# Mutating a nanobody against a Streptomyces sigma factor

The target is an RNA polymerase sigma factor from Streptomyces, possibly just one domain of it. The site is mostly helical, with an aromatic face (Phe33, Tyr37, Phe65, Phe69), smaller nonpolar residues (Pro30, Ala34, Ala62, Val66), several acids (Glu31, Asp38, Asp42) and Arg72 in a loop. All the complexes here are computer models, so every binding outcome is a prediction and nothing has been measured.

Target sequence: MTVGPPGVGTRDGDREESDARVIERSRDEPELFAVLYDRYADTVHRYAARRLGPEAAEDLMAETFVTAFQRRHTYDLERADARPWLFGIATNLVGRHRRAEARRFRALARLPAPVEHEEAVADRAVV

Starting nanobody: QVQLQESGGGLVQAGGSLRLSCAASGIISNIIFVAWYRQTPGKQRERIAIIFLGGYTEYVDSVKGRFTISRDDAKNTMYLQMNSLIPEDTAVYYCNLVQRPNRKLQSFWGRGTQVTVSS

Numbering runs straight along each chain, without an antibody scheme. Mutations are always in the binder, and each mutant is built on and compared with the running best, initially this starting sequence.

## CDR2 and CDR3 along the helices

The first mutant is F52L+R100L. Binder Phe52, in CDR2, rests against target Phe33, Val66 and Phe69. Binder Arg100, in CDR3, lies on target Tyr37 and Asp38, hydrogen-bonds to the Asp38 backbone and forms salt bridges with Asp38 and Asp42. The predicted grip loosens drastically, and no reliable pose emerges. Leucine offers neither an aromatic ring nor a charge, so either loss could be responsible.

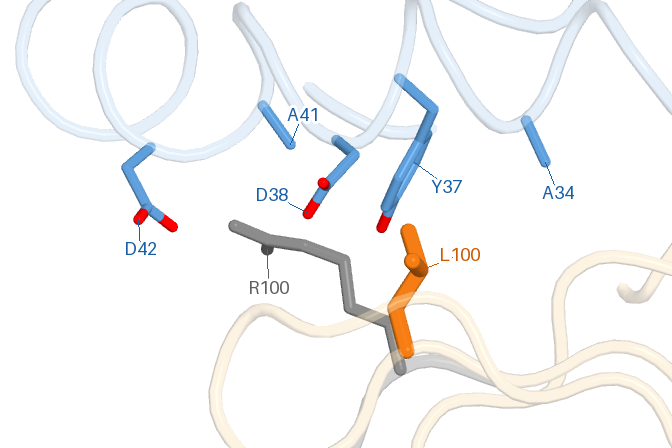
R100L overlaid on the earlier pose near target Tyr37, Asp38 and Asp42, with the old side chain gray, the new one orange and target residues blue. Here and below, any dashes link polar atoms that lie close in one sampled model; a bond that most other predictions lack is treated as absent in the text.

E58N changes a CDR2 glutamate that touches target Phe69 and pairs with Arg72. It is likely a major setback. The model cannot place the binder with confidence, which suggests that a shorter, neutral amide is no substitute for that salt bridge.

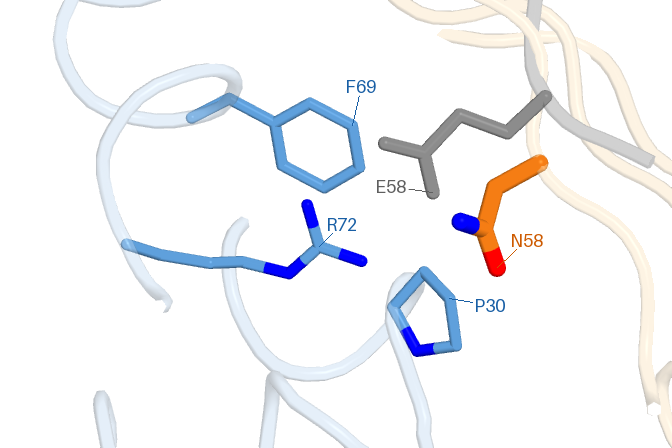
E58N with target Pro30, Phe69 and Arg72.

Binder Leu53, also in CDR2, leans on target Tyr37. Introducing L53R is predicted to lower binding. The arginine reaches target Ala62 instead, while binder Phe52 loses target Phe33 and binder Arg100 loses its packing on Tyr37. Leucine may help seat its neighbors on the aromatic face.

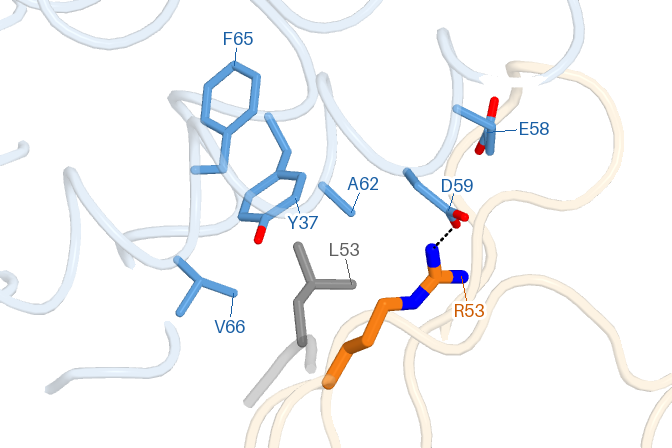
L53R with target Tyr37, Asp59, Ala62, Phe65 and Val66.

Next door, binder Gly54 only grazes target Val66. With G54W in place, the binder plausibly binds much worse in the model. There is no dependable pose to inspect, but a broad, rigid indole may be hard to fit here.

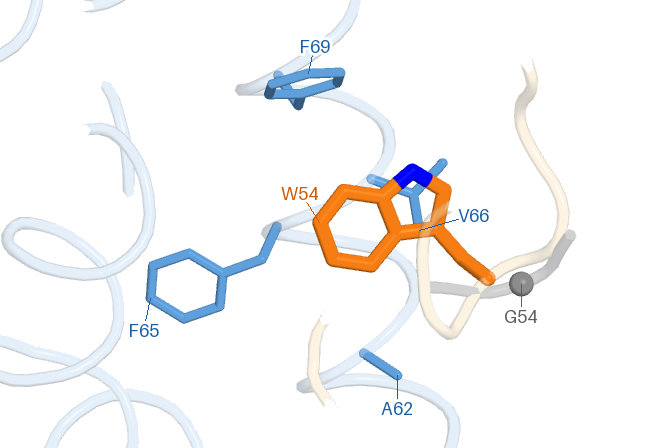
G54W overlaid on the earlier pose near target Ala62, Phe65, Val66 and Phe69.

G54N+L105F changes the same glycine along with CDR3's Leu105, which sits against target Ala34 and Asp38. The modeled hold weakens sharply, and the binder's position becomes uncertain. Asparagine could suit the loop poorly, or phenylalanine could crowd the helix.

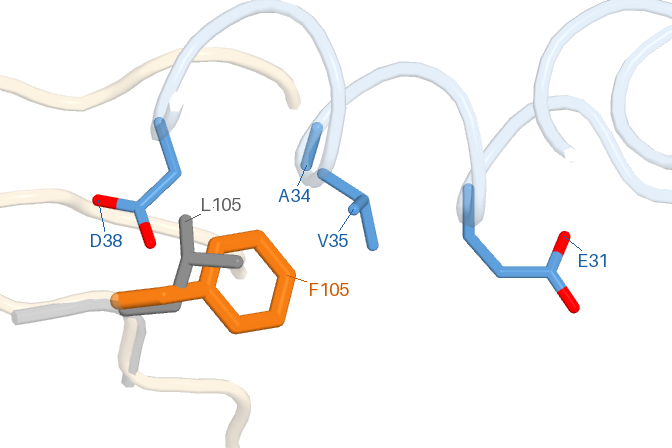
L105F overlaid on the earlier pose near target Ala34, Val35 and Asp38.

L105V on its own shortens that side chain over target Ala34 and Asp38. It is likely a wash, and the running best stays put. Valine keeps Asp38 and trades Ala34 for target Val8, so a smaller aliphatic residue seems tolerable.

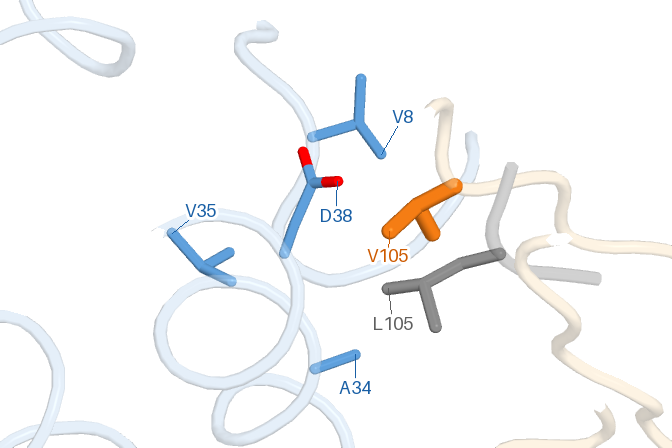
L105V with target Val8, Ala34, Val35 and Asp38.

## The acidic patch and the aromatic face

R100N replaces the binder arginine that bridges target Asp38 and Asp42. The prediction is that it will lower binding. The pose shifts and asparagine touches only target Tyr37, presumably lacking the reach and charge to hold the aspartates.

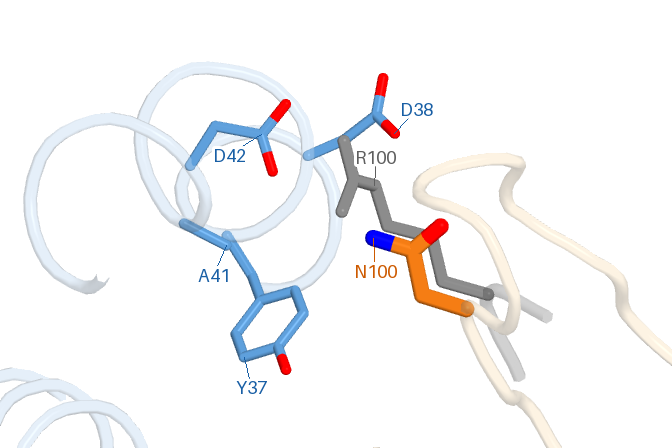
R100N with target Tyr37, Asp38, Ala41 and Asp42.

E58K+L105M alters the partner of target Arg72 and the leucine over target Ala34 and Asp38. Predicted binding is far worse, with no trustworthy pose. Lysine would put like charges together at Arg72, which fits the E58N result, though methionine may contribute too.

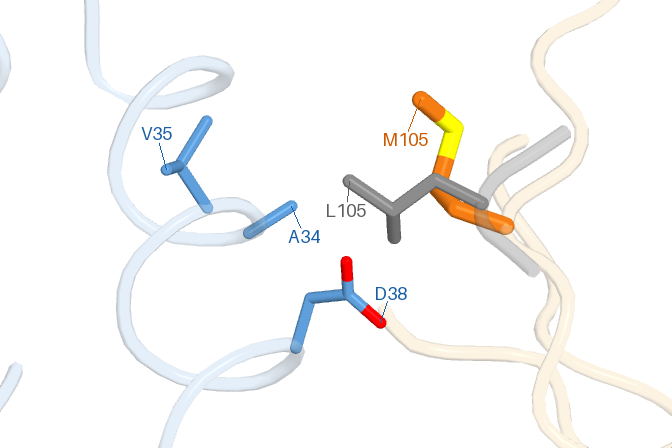
L105M overlaid on the earlier pose near target Ala34, Val35 and Asp38.

In I32Y+R100N, the arginine at the aspartates goes again, along with CDR1's Ile32, which nestles against target Ala34 and Tyr37. The computed grip slackens greatly, and no convincing complex forms. R100N alone does less damage, so the bulkier tyrosine probably adds a penalty in this combination.

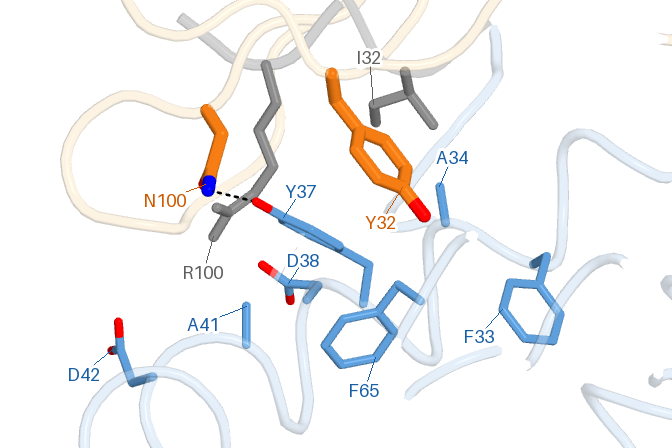
I32Y+R100N with target Phe33, Ala34, Tyr37, Asp38 and Asp42.

L53M+Y56N changes two CDR2 residues: the leucine on target Tyr37 and a tyrosine covering target Phe69 and Gln70. The pair is likely a severe setback. The model finds no firm placement. Losing the ring beside Phe69 is a reasonable suspect, but neither mutation is tested alone.

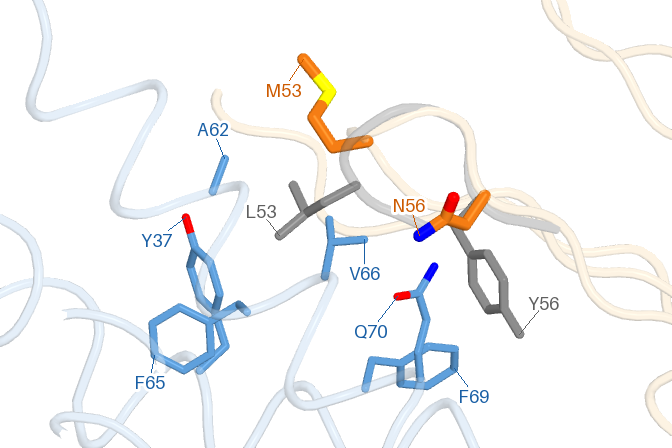
L53M+Y56N overlaid on the earlier pose near target Tyr37, Val66, Phe69 and Gln70.

R100K puts a different cation against target Tyr37, Asp38 and Asp42. It is expected to reduce binding. Lysine keeps the packing, the backbone hydrogen bond and the Asp38 salt bridge, but misses Asp42. Arginine's wide guanidinium group seems better able to span both acids.

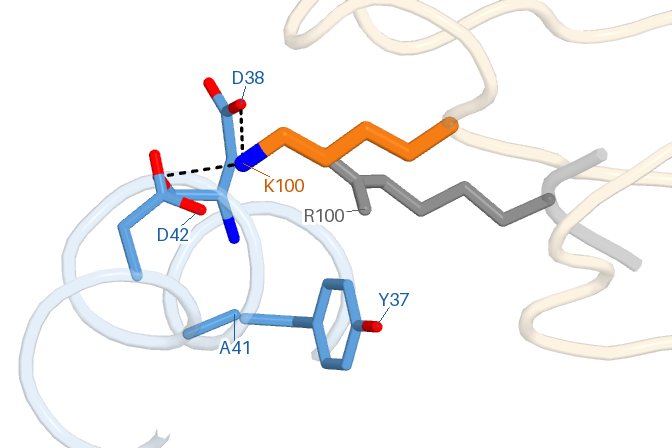
R100K with target Tyr37, Asp38, Ala41 and Asp42.

## Around Val66 and Glu31

G54R returns to the binder glycine that skims target Val66. With it in place, the binder plausibly binds better in the model, and this becomes the running best. Arginine lies along target Ala62 and Val66. Elsewhere, binder Arg45 picks up target Pro6, and binder Trp109 meets Pro5 and Pro6. Given G54W, size alone is not the explanation: a slender, flexible chain may fit where a ring cannot.

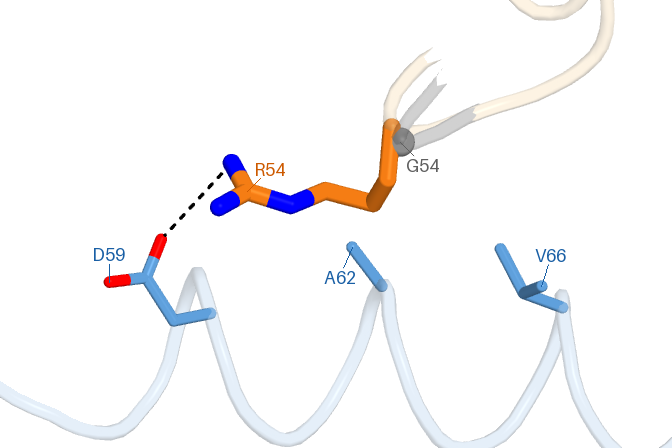
G54R near target Asp59, Ala62 and Val66, with the previous binder overlaid on the new pose.

V98I+K104E is added on top of G54R. Both positions are in CDR3, where Val98 just brushes target Ala34 and Lys104 makes no lasting contact. The predicted grip tightens, so both mutations carry forward. Ile98 meets target Glu31, and binder Phe33 gains target Pro30, Phe33 and Phe69, while the Arg45 contact with Pro6 and the Trp109 contact with Pro5 disappear. Glu104 stays off the target. The extra carbon at 98 may improve seating, but the credit belongs to the pair.

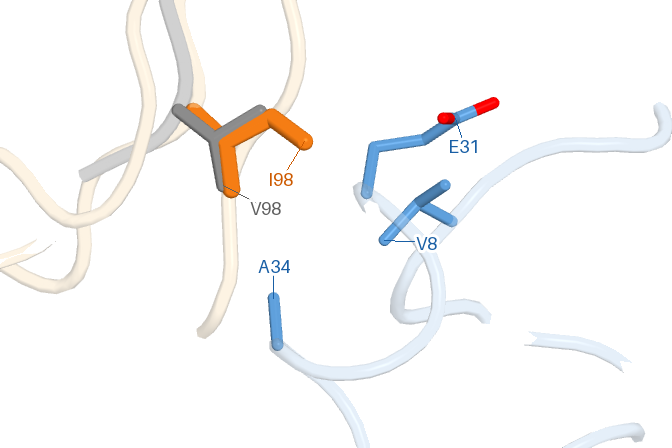
V98I with target Val8, Glu31 and Ala34.

## CDR3 and CDR1 across the Glu31 to Asp42 stretch

I98V+R103H reverts the isoleucine on target Glu31 and replaces a CDR3 arginine that forms a salt bridge with target Asp42. This is likely a large step backward. The pose moves, neither new residue keeps a stable contact, and binder Phe33 gives up its recent gains. Histidine is shorter and mostly neutral, so the lost salt bridge probably compounds the reversion.

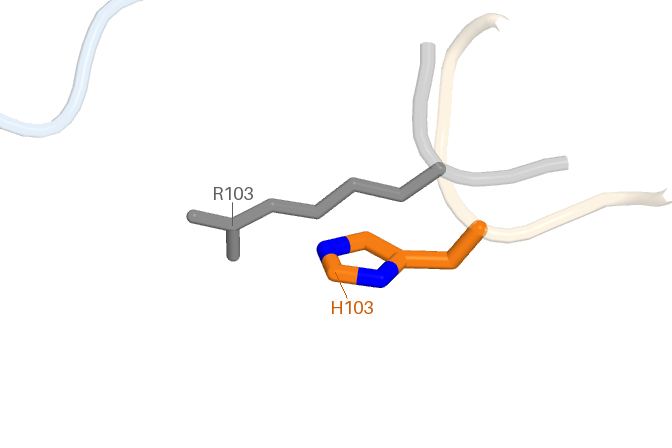
R103H, with the previous binder overlaid on the new pose and no target residue near enough to draw.

I32Y+F33W enlarges two CDR1 residues. Binder Ile32 touches target Ala34 and Tyr37, and binder Phe33 sits among target Pro30, Glu31, Phe33, Ala34 and Phe69. Together, the mutations are predicted to cut binding sharply. Tyr32 keeps its partners and adds a hydrogen bond to the Ala34 backbone, but Trp33 loses target Phe33 and Ala34. Binder Ile50, Glu58 and Leu105 also lose packing on target Pro30, Phe69 and Val35, respectively. The larger rings may prop the interface open.

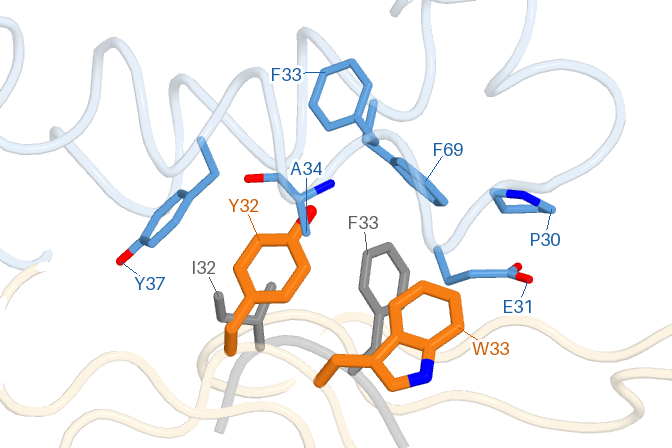
I32Y+F33W with target Pro30, Glu31, Phe33, Ala34, Tyr37 and Phe69.

## What this target wants

The best design overall is G54R+V98I+K104E, with a confidently modeled interface and far better predicted binding than the start.

Final sequence: QVQLQESGGGLVQAGGSLRLSCAASGIISNIIFVAWYRQTPGKQRERIAIIFLRGYTEYVDSVKGRFTISRDDAKNTMYLQMNSLIPEDTAVYYCNLIQRPNRELQSFWGRGTQVTVSS

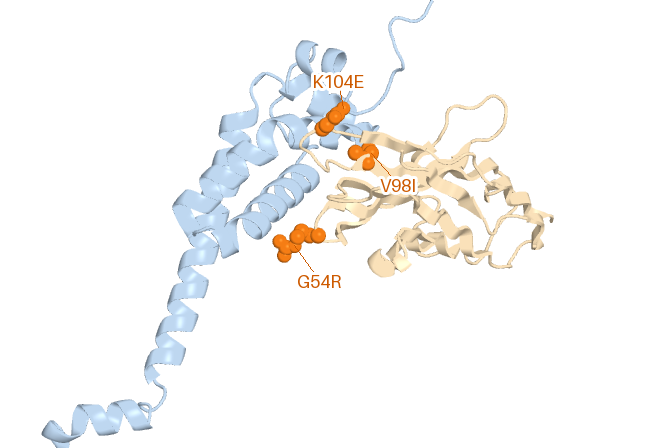
The final complex, with the target pale blue, the binder pale orange and side chains that differ from the start as orange spheres.

The predictions favor a snug nonpolar center flanked by matched charges. On the binder, that means Phe33, Phe52 and Tyr56 around target Phe69, and aliphatic Ile32 and Leu53 against target Tyr37. Binder Arg54 adds flexible coverage of target Ala62 and Val66, Ile98 is favored together with Glu104, and position 105 accepts leucine or valine.

For charge, the clearest preferences are binder Glu58 opposite target Arg72, and arginine specifically at 100 for target Asp38 and Asp42. Binder Arg103 also appears useful at Asp42, though that evidence comes from a double mutant.

The models argue against neutralizing those salt bridges, putting arginine at 53 or tryptophan at 54, and, less directly, enlarging the CDR1 side chains.